Q: The target is Colicin D immunity protein domain-containing protein from an unclassified Bacillus, possibly just one domain of it: MLDKYIKLIESFLKNEIGVAEFEKKYFKTFLNDPDEKELDEESFTILNDLFESVDCYWHECKPGEETDFEISEEQLRVDTQKALQGLYFLKRS

The starting nanobody, numbered sequentially along its chain: DVQLVESGGGLVQPGGSLRLSCAASESTYIRYRMAWYRQGPGEQRELVAVILYKGRTDYADSVKGRFTISRDNAKNMVYLLMSNLRPEDTAVYYCNRRDEGPWGQGTQVTVSS

Backbone model:
Amino acid sequence: MLDKYIKLIESFLKNEIGVAEFEKKYFKTFLNDPDEKELDEESFTILNDLFESVDCYWHECKPGEETDFEISEEQLRVDTQKALQGLYFLKRS
Amino acid sequence: DVQLVESGGGLVQPGGSLRLSCAASESTYIRYRMAWYRQGPGEQRELVAVILYKGRTDYADSVKGRFTISRDNAKNMVYLLMSNLRPEDTAVYYCNRRDEGPWGQGTQVTVSS
């Protein structure tokens, strides 16, 4: 269940895909996840928090000018790294 | 495509209150952050308030302490409670996910004696 997210996130953080492609794939994967109801609460929270960050990403937002509703790619990458660390922790459990 | 329908506007005296409603046709759409925007006469559209799925909010400085954005995810609704209204709050109010189209018709709020 988490592996598809981990693989997608890793590809973005390794710069194998850009932010535009990551945004599109993350929205599609999370909003259409057939296994969503089977996710435990902690996993869902991490994935939903990342969804909110991706949703707030705006390509014209400069680093240092972030708000609660518009974030830069730099901030998105920080949030995405945090999500990945959380997912790794849950997978080890 | 998703439909967003704004309602609840009207004519109100200064100091009055209104509650605007935004109905979303699809439940997955409310997973996105939702926001209220407004456009006054001869002005550019501006962000008023934003709410995230888990309920975190932020506001434009001009409305802080007077406006409250909220959501009811079970009903696919987003609300804007406007209190202590002023003439400068006169505008067409729109809900949307982001400041880009397509936009609905909006709901007119007019604050006048």

A: All structures and effects here are computed, and none is measured by experiment.

Q: Round 1 changes R to I at position 97 and R to H at position 98, both in CDR3. What happens?

A: Computed binding goes down. The binder's R97 lies against the target's F27 and forms a salt bridge with D55, while its R98 pairs with E23 and hydrogen-bonds to the target backbone. Neither replacement carries a dependable positive charge, which may matter, but the variant has no reliable pose to inspect.

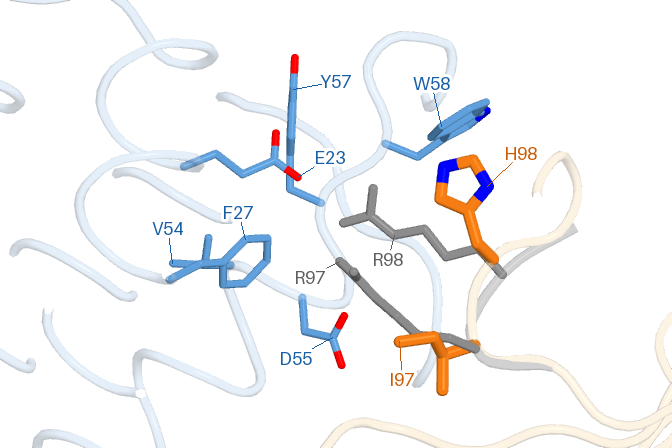
R to I at position 97 and R to H at position 98 near the target's E23, F27 and D55, with old side chains gray, new ones orange and target residues blue. Here and below, any dashes link polar atoms that lie close in one sampled model; the description keeps to bonds found in a majority of the models.

Q: Round 2 tries T to S at position 28, R to T at position 33 and K to S at position 54.

A: This scores below the running best, and its placement is uncertain. The binder's T28 has no lasting contact, but its R33 rests on the target's D55 and C56, and its K54 pairs with D49. Short hydroxyl side chains probably cannot reach as far.

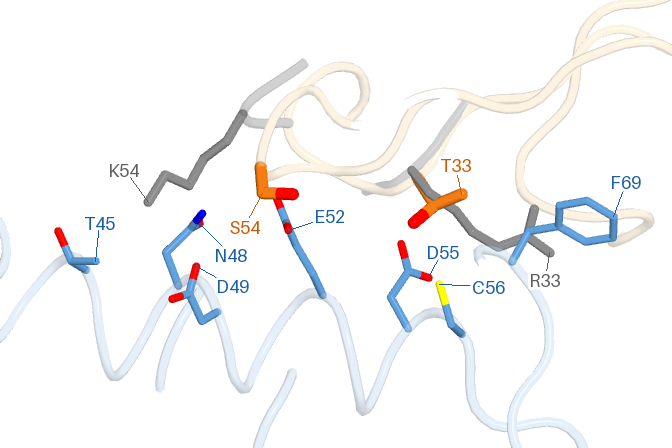
R to T at position 33 and K to S at position 54 beside the target's D49, D55 and C56.

Q: What about round 3, in CDR2: K to Q at position 54, R to K at position 56 and D to W at position 58?

A: The trio is predicted to stabilize the complex and becomes the running best. The binder's D58 sits near the target's equally negative D68; tryptophan removes that charge and still packs against F69. The binder's Q54 trades the D49 salt bridge for a hydrogen bond to N48 and contact with F51, while its K56 makes no steady contact.

The pose shifts, bringing the binder's Y53 onto the target's L31, F51 and D55, while its R31 loses a salt bridge to E36. Relieved repulsion is a plausible contributor, but no mutation is isolated.

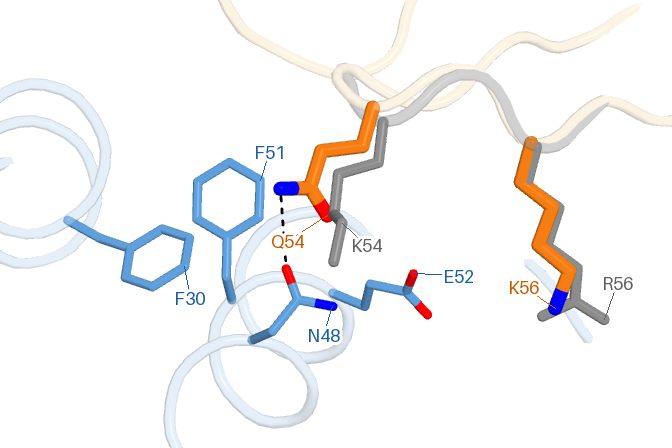
K to Q at position 54 and R to K at position 56, with the target's N48, F51 and E52.

Q: Round 4 makes R to A at position 33, K to R at position 56 and W to D at position 58.

A: Computed binding falls sharply, with no trustworthy pose. The binder's R33, in CDR1, now bonds to the target's D55, F69 and E70, and alanine cannot supply its side-chain contacts. Aspartate may also restore the repulsion with the target's D68.

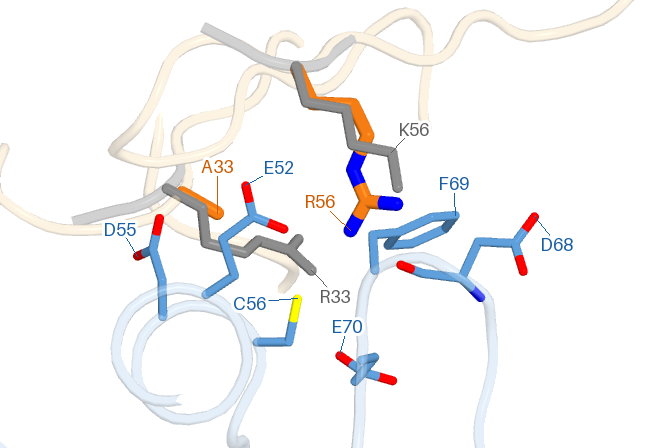
R to A at position 33 and K to R at position 56 near the target's D55, F69 and E70.

Q: How does round 5 fare, with Y to L at position 32, R to Q at position 33 and R to T at position 98?

A: It scores far below the running best and cannot be placed with confidence. The binder's Y32 packs against the target's F27, and both arginines pair with E70. Removing both positive partners of that acid may be costly.

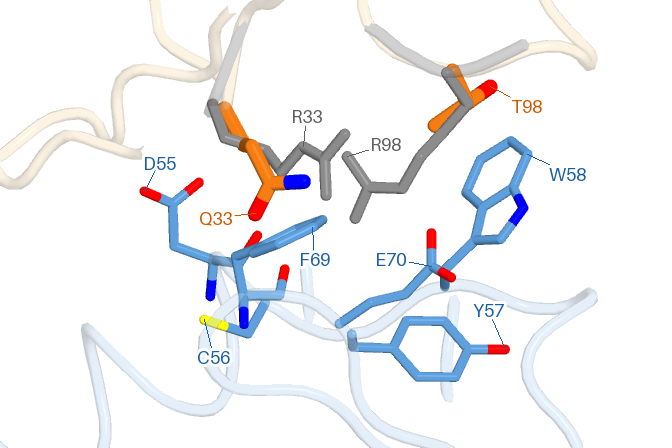
R to Q at position 33 and R to T at position 98 around the target's Y57, W58 and E70.

Q: Round 6 pairs L to F at position 52 with R to L at position 98.

A: These are predicted to destabilize the complex greatly, leaving the pose unresolved. The binder's L52 touches the target's C56, where a rigid ring may not fit. Leucine at 98 also lacks the polar tip that arginine offers the target's Y57 backbone and E70.

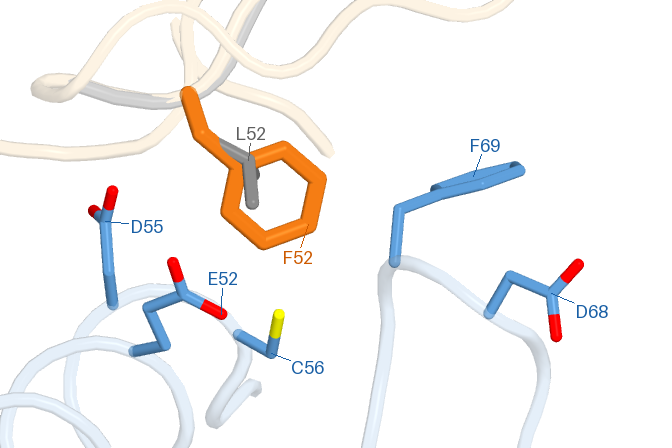
L to F at position 52 beside the target's D55, C56 and F69.

Q: And round 7, Y to L at position 32 with R to N at position 98?

A: Computed binding goes down. The binder's L32 still meets the target's F27, though without a ring. Its N98 keeps contact with the target's W58 but loses the bonds to Y57 and E70. Either mutation could be responsible.

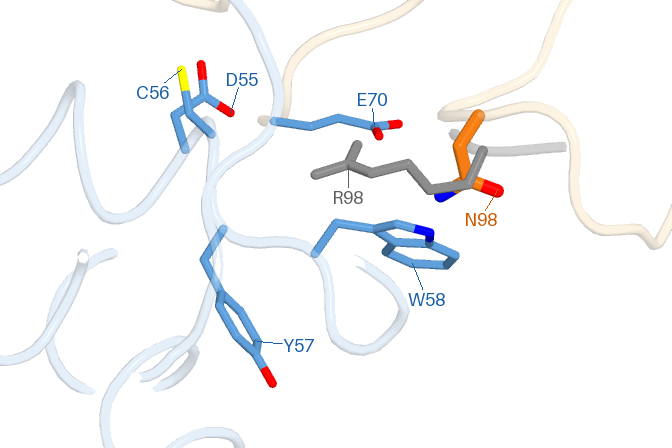
R to N at position 98 with the target's Y57, W58 and E70.

Q: Round 8 brings R to G at position 31 and Y to H at position 53.

A: It scores about level with the running best, which stays. Binder position 31 only grazes the target with either residue. The binder's H53, like tyrosine, packs against the target's L31 and F51 and keeps its backbone hydrogen bond to D55, so a smaller ring seems adequate.

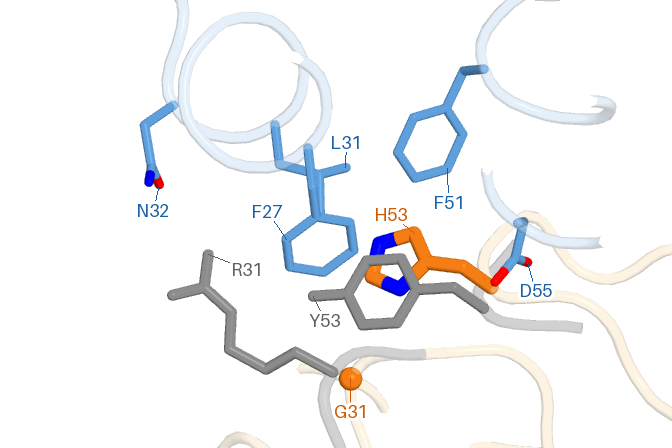
R to G at position 31 and Y to H at position 53 near the target's F27, L31 and F51.

Q: What comes of V to F at position 50 and Y to W at position 53 in round 9?

A: The pair is predicted to destabilize the complex. The binder's F50 still touches the target's F69, and its W53 keeps all of tyrosine's partners. The contacts do not explain the drop, though extra bulk might.

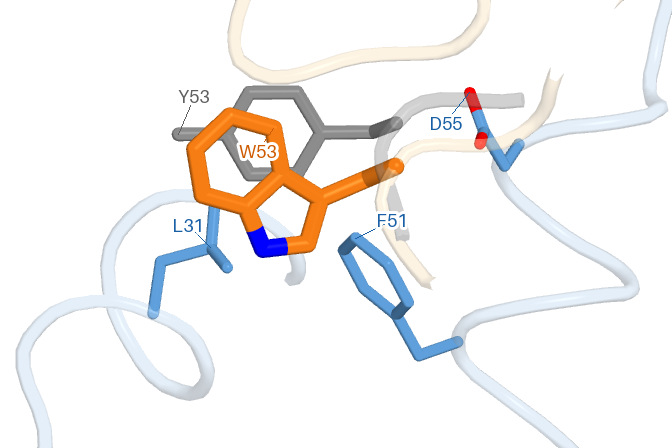
Y to W at position 53 against the target's L31, F51 and D55.

Q: Round 10 changes R to L at position 31 and R to Q at position 98.

A: Computed binding goes up greatly, and both mutations join the running best. The binder's L31 makes no steady contact. Its Q98 keeps contact with the target's W58 but gives up the bonds to Y57 and E70, just as asparagine does, so those local changes do not explain the gain.

The pose moves again. The binder's R33 gains the target's W58 while losing hydrogen bonds to D55 and F69. The binder's Y53 reaches F27, and its Q54 leaves F51 and bonds to the backbone of E52. This reseating may be the benefit, but neither mutation can be credited alone.

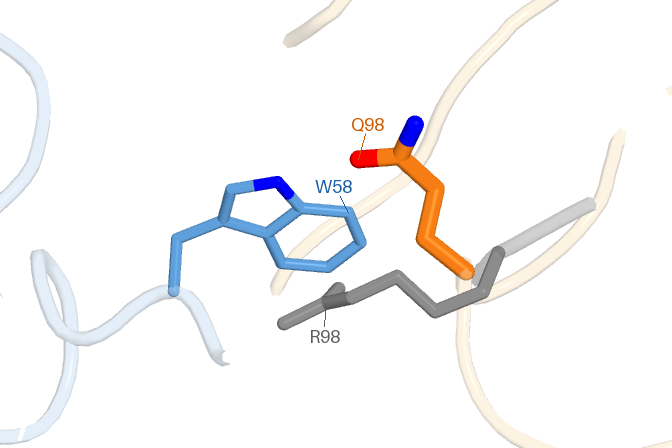
R to Q at position 98 beside the target's W58.

Q: Round 11 tries Y to N at position 32, L to A at position 52 and K to Y at position 56.

A: It scores far below the running best, without a dependable pose. The binder's L52 now nestles among the target's D55, C56 and F69, and its K56 hydrogen-bonds to the backbone of D68. Alanine probably leaves a gap, while asparagine offers the target's F27 little nonpolar surface.

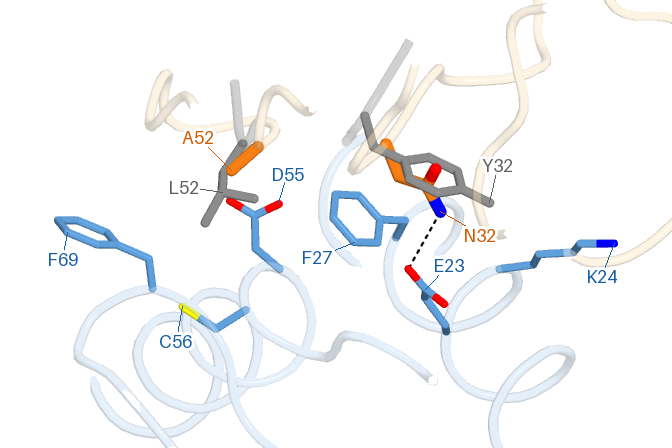
Y to N at position 32 and L to A at position 52 with the target's F27, C56 and F69.

Q: What about Y to I at position 53 and Q to N at position 54 in round 12?

A: Computed binding drops steeply, and the pose is in doubt. The binder's Y53 covers the target's helical F27 and F51 and nearby L31, where isoleucine may fit less well than a flat ring. Its Q54 hydrogen-bonds to the target's E52 and D55, and asparagine, one carbon shorter, may fall short.

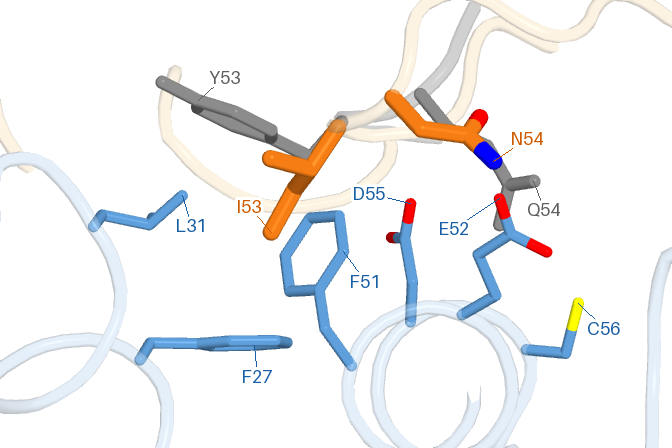
Y to I at position 53 and Q to N at position 54 near the target's F51, E52 and D55.

Q: Round 13 combines Y to F at position 32 with V to Y at position 50.

A: Together they are predicted to destabilize the complex strongly. The binder's F32 keeps its contact with the target's F27. Its Y50 gains a hydrogen bond to the target's E70 but loses valine's packing against F69. As in round 9, a ring at 50 may be too large, though the hydroxyl lost at 32 could also matter.

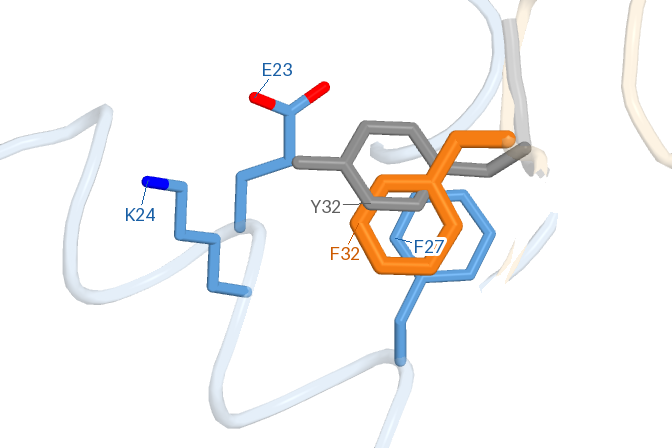
Y to F at position 32 beside the target's E23, K24 and F27.

Q: Round 14 has I to V at position 30, L to G at position 52 and K to R at position 56.

A: The variant scores far below the running best, with no clear placement. The binder's I30 only brushes the target's L31, and arginine preserves the charge at 56. Glycine is the likeliest cause, since it removes the side chain lying against the target's D55, C56 and F69.

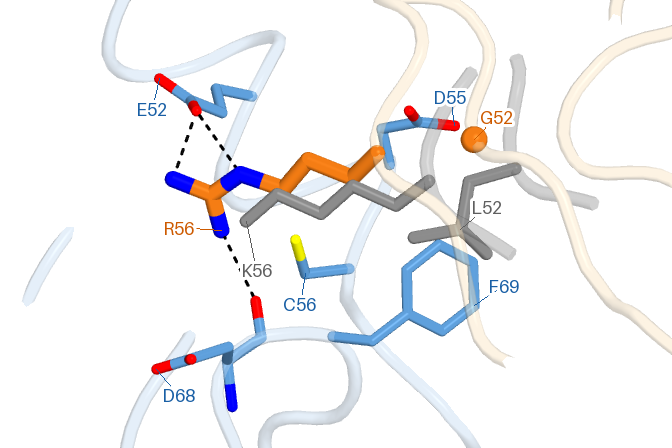
L to G at position 52 and K to R at position 56 near the target's C56, D68 and F69.

Q: How about L to Y at position 52 and R to L at position 97 in round 15?

A: Computed binding goes down a long way, and no pose is convincing. The binder's R97 now sits near the target's positive K24, so removing its charge could have helped. Any benefit may be outweighed by tyrosine crowding the space by the target's C56.

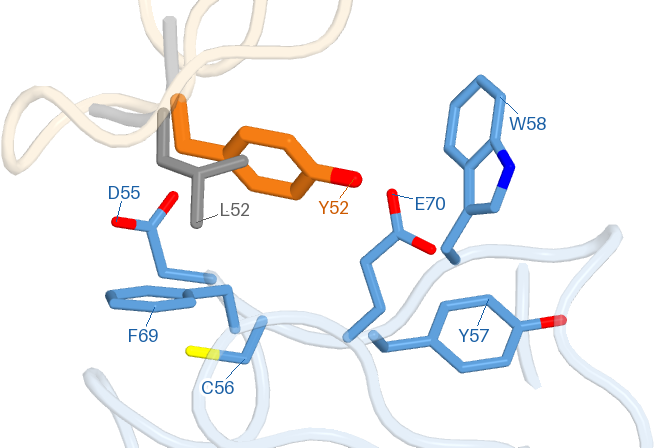
L to Y at position 52 among the target's D55, C56 and F69.

Q: Round 16 makes R to K at position 33, L to R at position 52 and T to L at position 57.

A: These are predicted to destabilize the complex severely, and the pose is unreliable. The binder's T57 hardly reaches the target's F69. Lysine keeps R33's charge but lacks its flat tip, which may suit the target's W58 and E70. Arginine at 52 puts a long, charged chain where leucine packs.

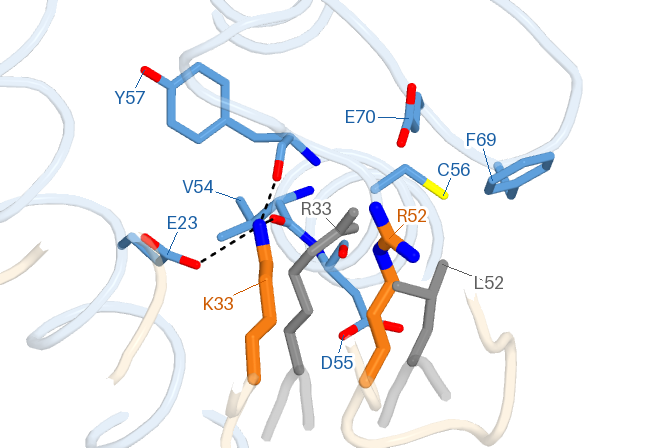
R to K at position 33 and L to R at position 52 with the target's C56, F69 and E70.

Q: Round 17 tries Q to K at position 54, K to R at position 56 and W to D at position 58.

A: It scores far below the running best and has no settled pose. This undoes round 3, giving up glutamine's contacts with the target's E52 and D55 and tryptophan's with F69. That set of mutations appears to remain important after round 10.

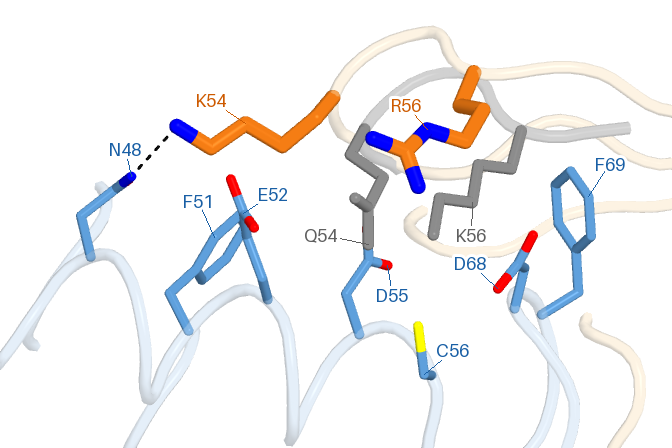
Q to K at position 54 and K to R at position 56 near the target's E52, D55 and D68.

Q: And round 18, with L to F at position 52, Y to L at position 53 and K to S at position 56?

A: Computed binding falls heavily, again with an uncertain pose. Phenylalanine may crowd the target's C56, leucine removes the ring against F27 and F51, and serine is probably too short to reach D68.

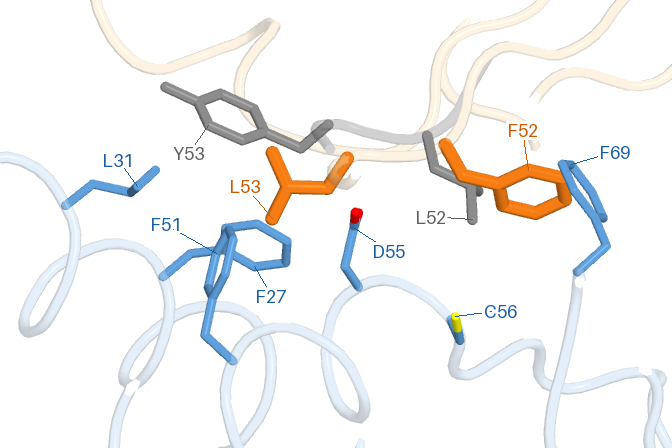
L to F at position 52 and Y to L at position 53 with the target's F27, F51 and C56.

Q: Which design is best overall?

A: The one from round 10, which scores far above the start, with a moderately confident predicted interface. It carries R to L at position 31, K to Q at position 54, R to K at position 56, D to W at position 58 and R to Q at position 98: DVQLVESGGGLVQPGGSLRLSCAASESTYILYRMAWYRQGPGEQRELVAVILYQGKTWYADSVKGRFTISRDNAKNMVYLLMSNLRPEDTAVYYCNRQDEGPWGQGTQVTVSS

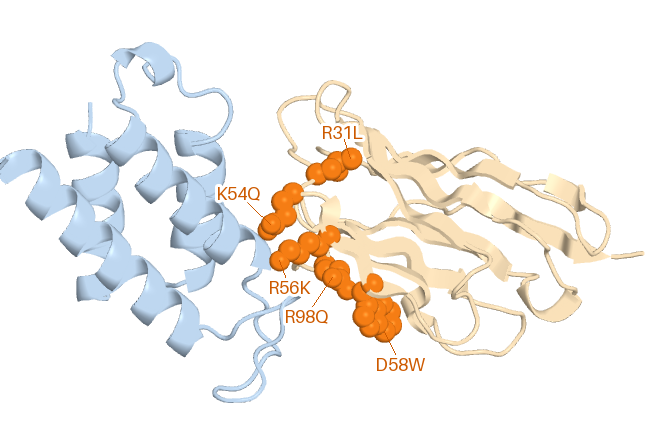
The whole final complex, with the target pale blue, the binder pale orange and side chains that differ from the start as orange spheres.

Q: What does this target want from a binder?

A: The predictions favor an interface centered on CDR2. Against the target's helices, they favor tyrosine at binder position 32 on F27, a modest ring at 53 on F27 and F51, leucine at 52 by C56, and glutamine at 54 bonding to E52 and D55. Against its loops, they favor valine at 50, lysine at 56 and tryptophan at 58 around F69, arginine at 33 pairing with E70, and glutamine at 98 on the target's W58.

They disfavor an acid at 58 near the target's D68, rings at 50, and smaller, bulkier or charged residues at 52. Every round changes several residues, so these preferences are inferences from combinations.